# Designing a minibinder for a Bacteroidota HPt domain-containing protein

Target sequence: MESTYKHIDLTYVTEIADGNNDLIRELVTIFKSQVIEYRAEFYLHLNNENWESLGALAHKAKSSVAVMGIKILAADLKRLELLAREAKDISVYPEIVKSFDIITNEAVVELDDYVSKLD

Starting binder: RRRRRRFSEEEREEIADKFFEGFDEIFDENEEEEDVGEEIFDFIERNFPDILGDDELLDDFFDVLIESADEYGISPLAIKPVRIFVRRRRRR

All structures and binding changes here are computed predictions, not measurements.

## Variant 1

Q: Does P81A damage predicted binding?

A: It doesn't; predicted binding improves greatly. In binder helix 4, proline lies against target Y12, I16 and L27. Alanine keeps only Y12, but binder I84 now reaches target L27, and binder F27 and S75 settle against target S63. The smaller, helix-friendly residue may let its surroundings fit better. This variant becomes the reference.

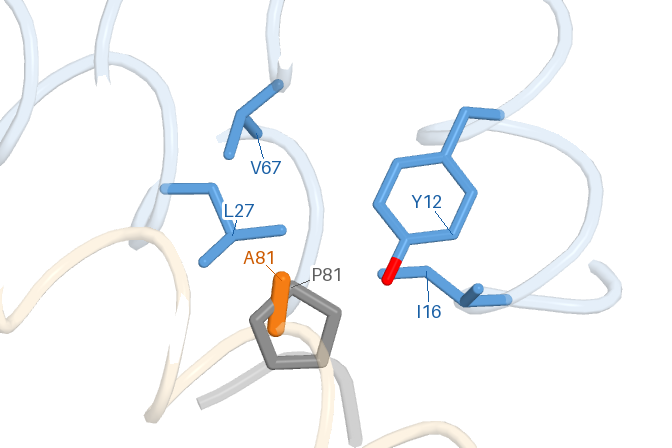
P81A beside target Y12, I16, L27 and V67, with the old side chain gray, the new one orange and target residues blue. These views use one predicted model apiece and draw its polar contacts as dashes; only those that persist from model to model count as bonds in the text.

## Variant 2

Q: In which direction does D70Y push predicted binding?

A: Sharply downward. Aspartate in binder helix 3 forms a salt bridge with target K60. Tyrosine touches that lysine but cannot balance its charge, which probably explains the loss. D70 stays.

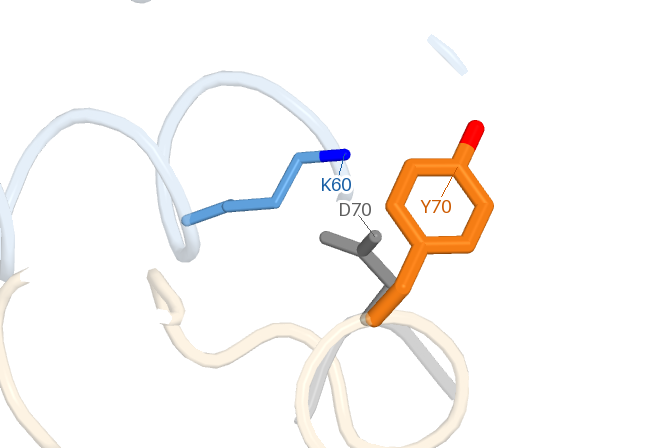
D70Y beside target K60.

## Variant 3

Q: How does predicted affinity change with L77V?

A: It holds steady. In binder helix 4, leucine meets target L27, I30, F31 and V67. Valine keeps L27 and I30 and trades the others for Q34 and S64, so this greasy patch apparently tolerates a shorter hydrophobic residue. L77 stays.

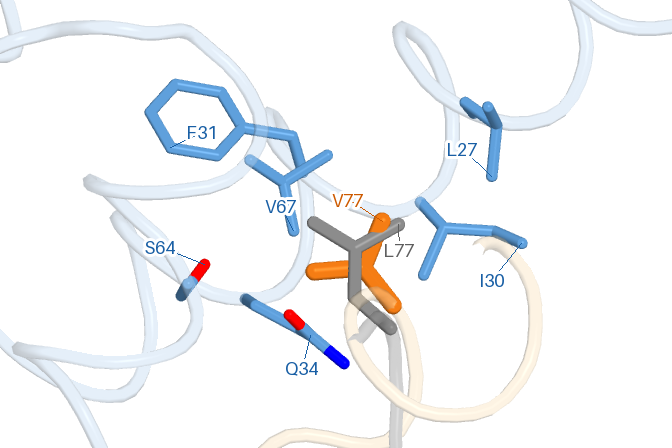
L77V among target L27, I30, F31, Q34, S64 and V67.

## Variant 4

Q: Does P76R harm predicted binding?

A: It doesn't; predicted binding is stable. Proline in binder helix 4 only grazes target Q34 and Y38, and arginine only Q34, suggesting a peripheral position. P76 stays.

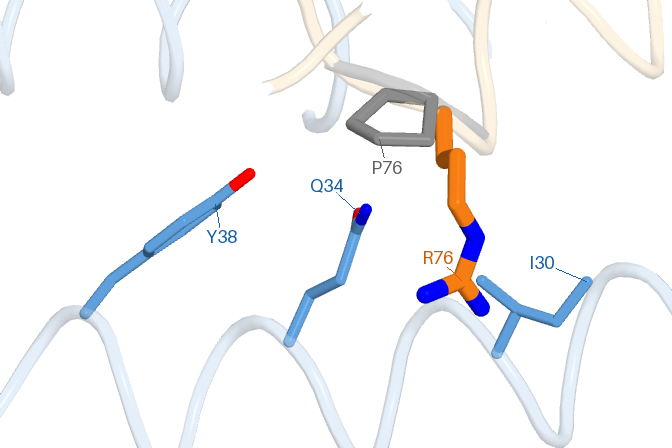
P76R near target I30, Q34 and Y38.

## Variant 5

Q: Which way does E33Q move predicted binding?

A: Upward. Glutamate in binder helix 2 has no lasting target contact, whereas glutamine rests against target Y12 and A66. A neutral side chain is presumably easier to bury there. This variant becomes the reference.

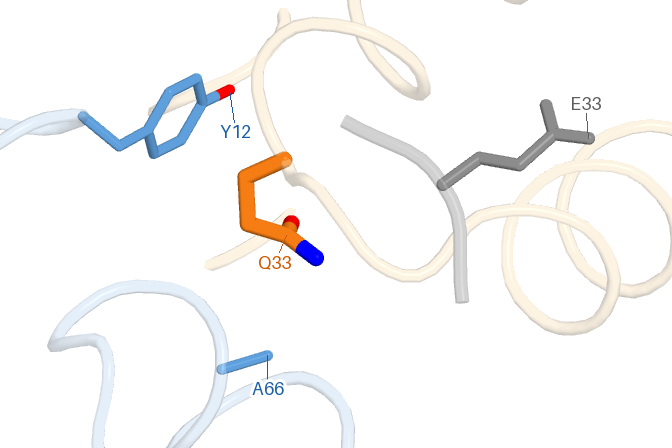
E33Q beside target Y12 and A66, with the old binder laid onto the new pose.

## Variant 6

Q: What happens to predicted affinity with D70W?

A: It falls steeply. Like tyrosine, tryptophan replaces the salt bridge to target K60 with simple packing. Binder D24, F27 and Q33 also lose contact with target H59, K62 and A66, respectively. Aromatic bulk seems a poor exchange for charge, and D70 stays.

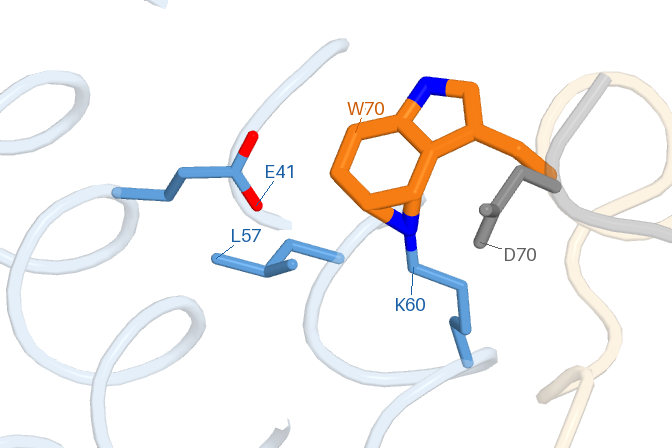
D70W near target E41, L57 and K60.

## Variant 7

Q: Does R88T damage predicted binding?

A: It does; predicted binding suffers badly. Arginine in binder helix 4 lies along target I16 and forms a salt bridge with target D18. Threonine touches D18 and hydrogen-bonds to the I16 backbone, but the bridge is gone, and binder Q33 leaves target Y12 and A66. This acidic edge likely prefers a long, positive side chain. R88 stays.

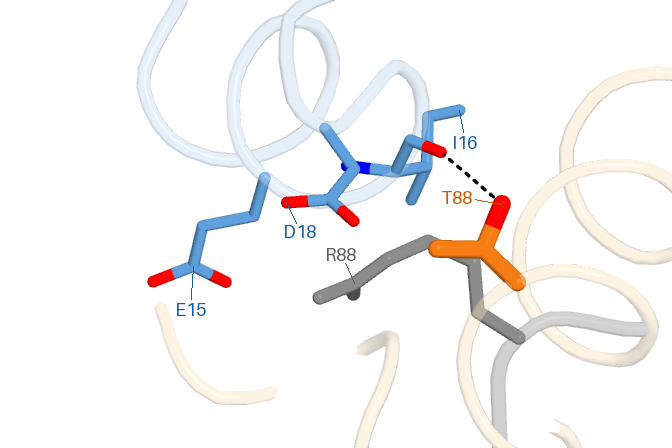
R88T beside target E15, I16 and D18.

## Variant 8

Q: In which direction does E11Q/D59E/A78Q/R88K push predicted binding?

A: Upward. Binder positions 11 and 59 make no stable target contact before or after. In helix 4, Q78 keeps alanine's contact with target S63, adds a hydrogen bond to its backbone and reaches target V67. K88 shifts the salt bridge from target D18 to E15 and also bonds to the E15 backbone. Either could help, but neither is isolated. All four substitutions enter the reference.

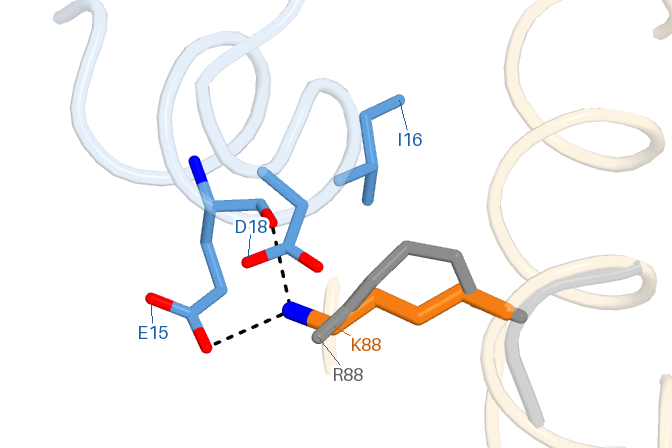
R88K beside target E15, I16 and D18.

## Variant 9

Q: How does predicted affinity respond to D28N?

A: It holds steady. In binder helix 1, a salt bridge with target K62 becomes a hydrogen bond, so a neutral polar partner appears sufficient. D28 stays.

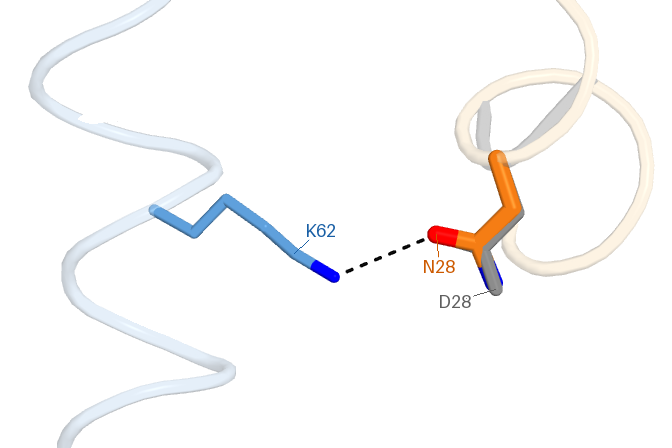
D28N beside target K62.

## Variant 10

Q: Does S75T/A81Y/F85I/K88M harm predicted binding?

A: It does, severely. Binder loop residue 75 keeps its hydrogen bond to target Q34 but leaves S63 and S64. Binder Y81 adds contacts with target Y12 and I16, while I85 only brushes I16, where phenylalanine sat firmly. M88 touches I16 but gives up the bonds to target E15, and binder D70 loses its salt bridge too. Crowding and lost charge pairs are plausible causes, though blame cannot be divided. The reference stands.

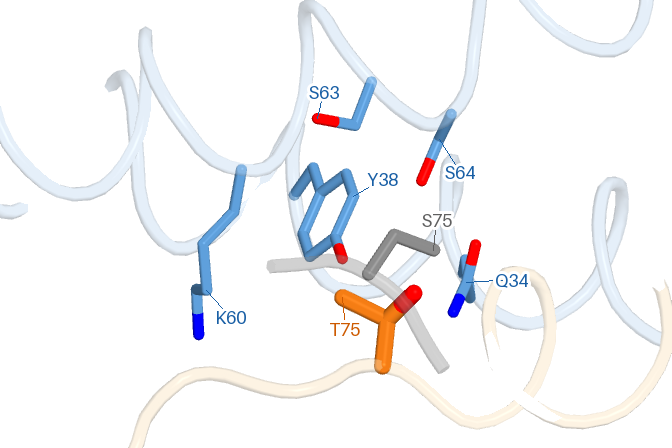
S75T among target Q34, Y38, K60, S63 and S64.

## Variant 11

Q: Which way does F27Y move predicted binding?

A: Downward. Both rings, in binder helix 1, lie against target K62, S63 and A66, and tyrosine adds a hydrogen bond to the K62 backbone. These contacts don't explain the decline; perhaps burying the hydroxyl costs more than its bond returns. F27 stays.

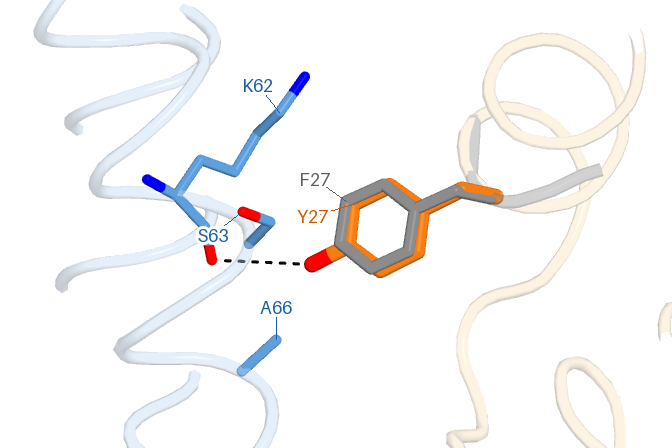
F27Y against target K62, S63 and A66.

## Variant 12

Q: What does Q33M/D60E/L77I/A81P do to predicted affinity?

A: It falls steeply. Binder M33 adds target V67 to glutamine's contacts, and position 60 remains without a partner. Binder I77 trades target L27 for Q34, P81 touches target Y12 instead of V67, and binder S75 lets go of target S63 and S64. Variant 1 makes the restored proline a suspect, without proving it responsible here. The reference stands.

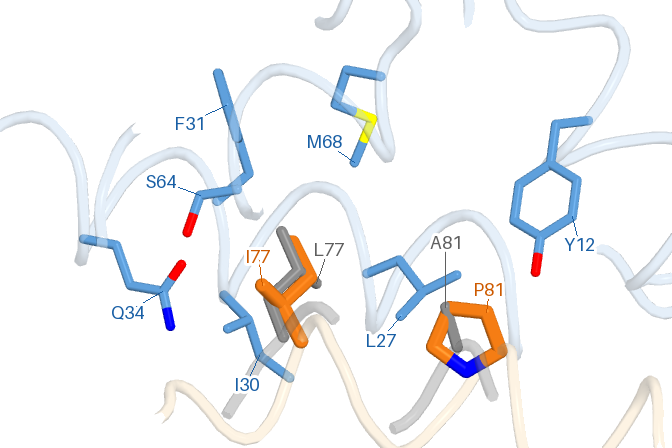
L77I and A81P among target Y12, L27, I30, F31, Q34, S64 and M68.

## Variant 13

Q: Does F27E/P76I/A81M/K88R damage predicted binding?

A: It does; predicted binding suffers badly. Binder E27 replaces the ring's broad packing with a hydrogen bond to target S63, and R88 keeps the backbone bond to target E15 without the salt bridge. Binder I76 reaches target I30, while M81 spreads beyond target V67 to Y12, V13, I16 and L27. Binder S75 and Q78 lose their backbone-mediated bonds with target S63. The added packing does not seem to compensate, but no single cause is isolated. The reference stands.

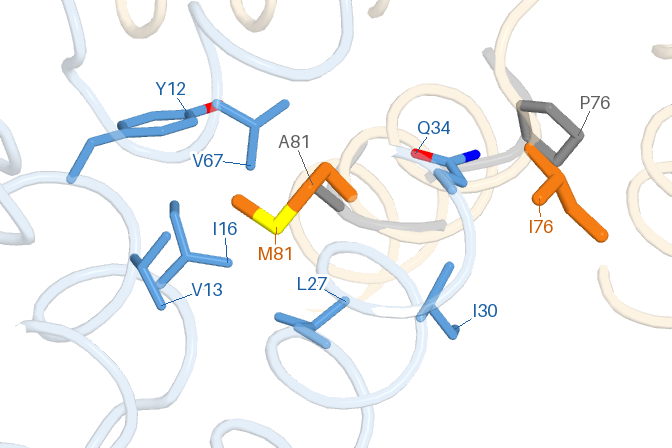
A81M and P76I among target Y12, V13, I16, L27, I30, Q34 and V67.

## Variant 14

Q: In which direction does E10A push predicted binding?

A: Nowhere; it stays put. Neither residue at this helix 1 position of the binder engages the target, which fits the result. E10 stays.

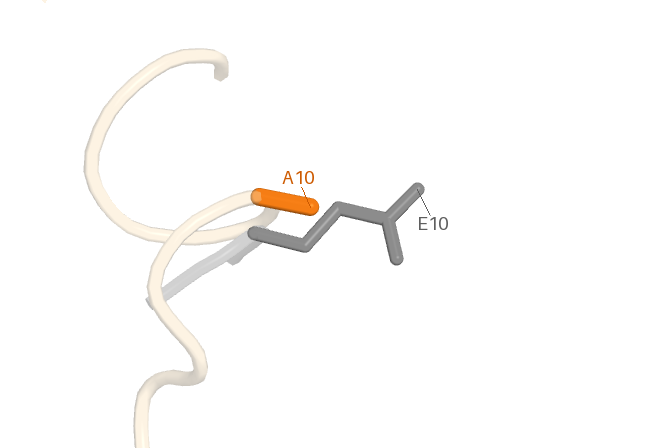
E10A, with no target residue close enough to be drawn.

## Variant 15

Q: How does predicted affinity change with K18E/E32D/E34D/K88R?

A: It falls. Binder position 18 remains out of contact. In a binder loop, the shorter D32 loses the salt bridge to target K71. Binder E34 only skims target Y12, whereas D34 sits near the like-charged target E15. Binder R88 moves its bridge from E15 back to target D18. Poorer charge pairing may be responsible, but the effects are entangled. The reference stands.

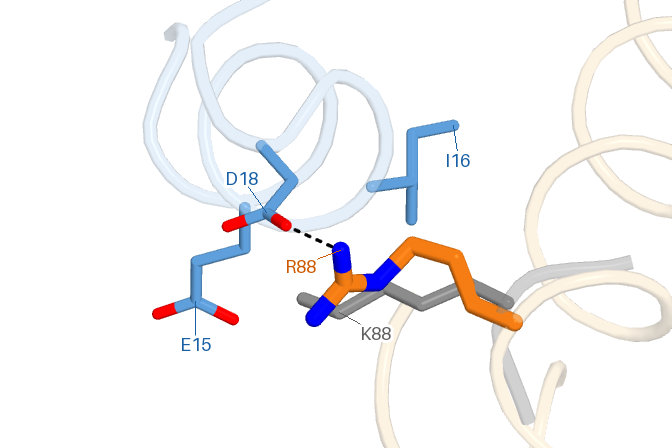
K88R beside target E15, I16 and D18.

## Variant 16

Q: Does L77V harm predicted binding in the present reference?

A: It doesn't; predicted binding is stable again. Valine gives up target F31 and V67 and gains Q34. Binder A81 now meets target L27 and binder S75 hydrogen-bonds to target Y38, possibly offsetting the loss. L77 stays.

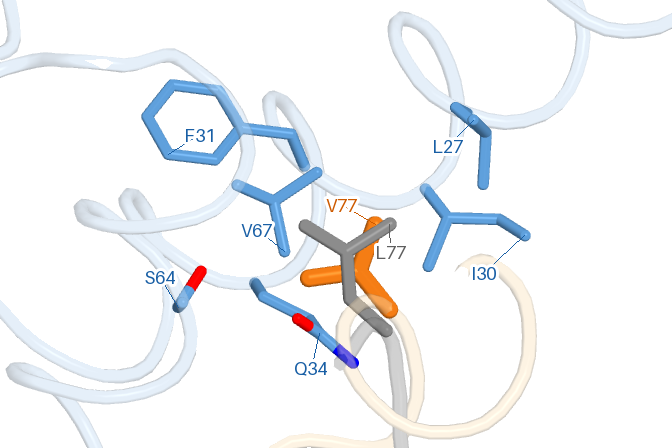
L77V among target L27, I30, F31, Q34, S64 and V67.

## Variant 17

Q: Which way does F27D move predicted binding?

A: Downward. Phenylalanine covers target K62, S63 and A66, but aspartate scarcely reaches S63. Binder S75 and Q78 also lose their backbone-mediated bonds with S63. Despite the lysine, this surface seems to prefer a nonpolar ring to an acid. F27 stays.

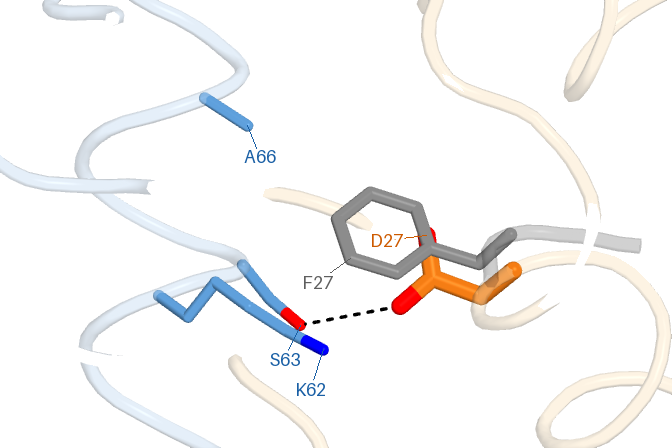
F27D near target K62, S63 and A66.

## What this target wants

The best design is variant 8, carrying E11Q/E33Q/D59E/A78Q/P81A/R88K. Its predicted binding is far better than the starting binder's, and its interface is modelled with confidence.

Final binder: RRRRRRFSEEQREEIADKFFEGFDEIFDENEEQEDVGEEIFDFIERNFPDILGDDELLEDFFDVLIESADEYGISPLQIKAVRIFVRKRRRR

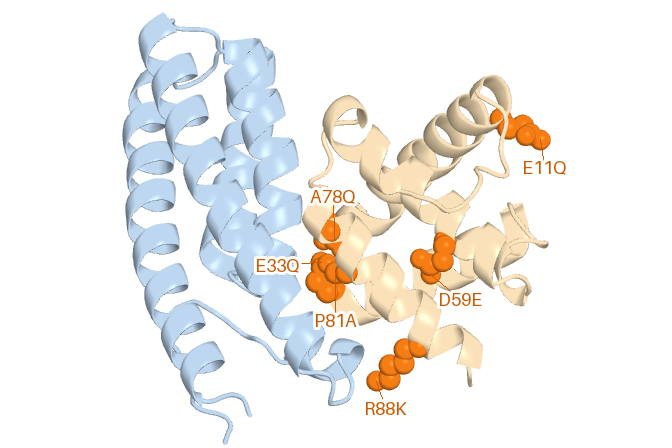
The final complex, with the target pale blue, the binder pale orange and side chains that differ from the start as orange spheres.

The predictions favor a hydrophobic face on binder helix 4. Leucine or valine at 77 meets target L27 and I30, while binder I84 and F85 cover target I16. Alanine suits binder position 81: it clearly beats proline, and bulkier residues appear only in poor combinations. Beside this core, the predictions favor binder F27 against target K62, S63 and A66, and neutral Q33 against target Y12 and A66. Binder S75 and Q78 supply hydrogen bonds around target S63 and Q34, though neither is tested alone.

Among charged contacts, the predictions favor binder D70 opposite target K60 and a long basic residue at 88 facing target E15 and D18. Binder E32 pairing with target K71 may help too, while position 28 accepts aspartate or asparagine. Avoid aromatics at binder position 70, threonine at 88, and tyrosine or acids at 27, even where they offer a new contact.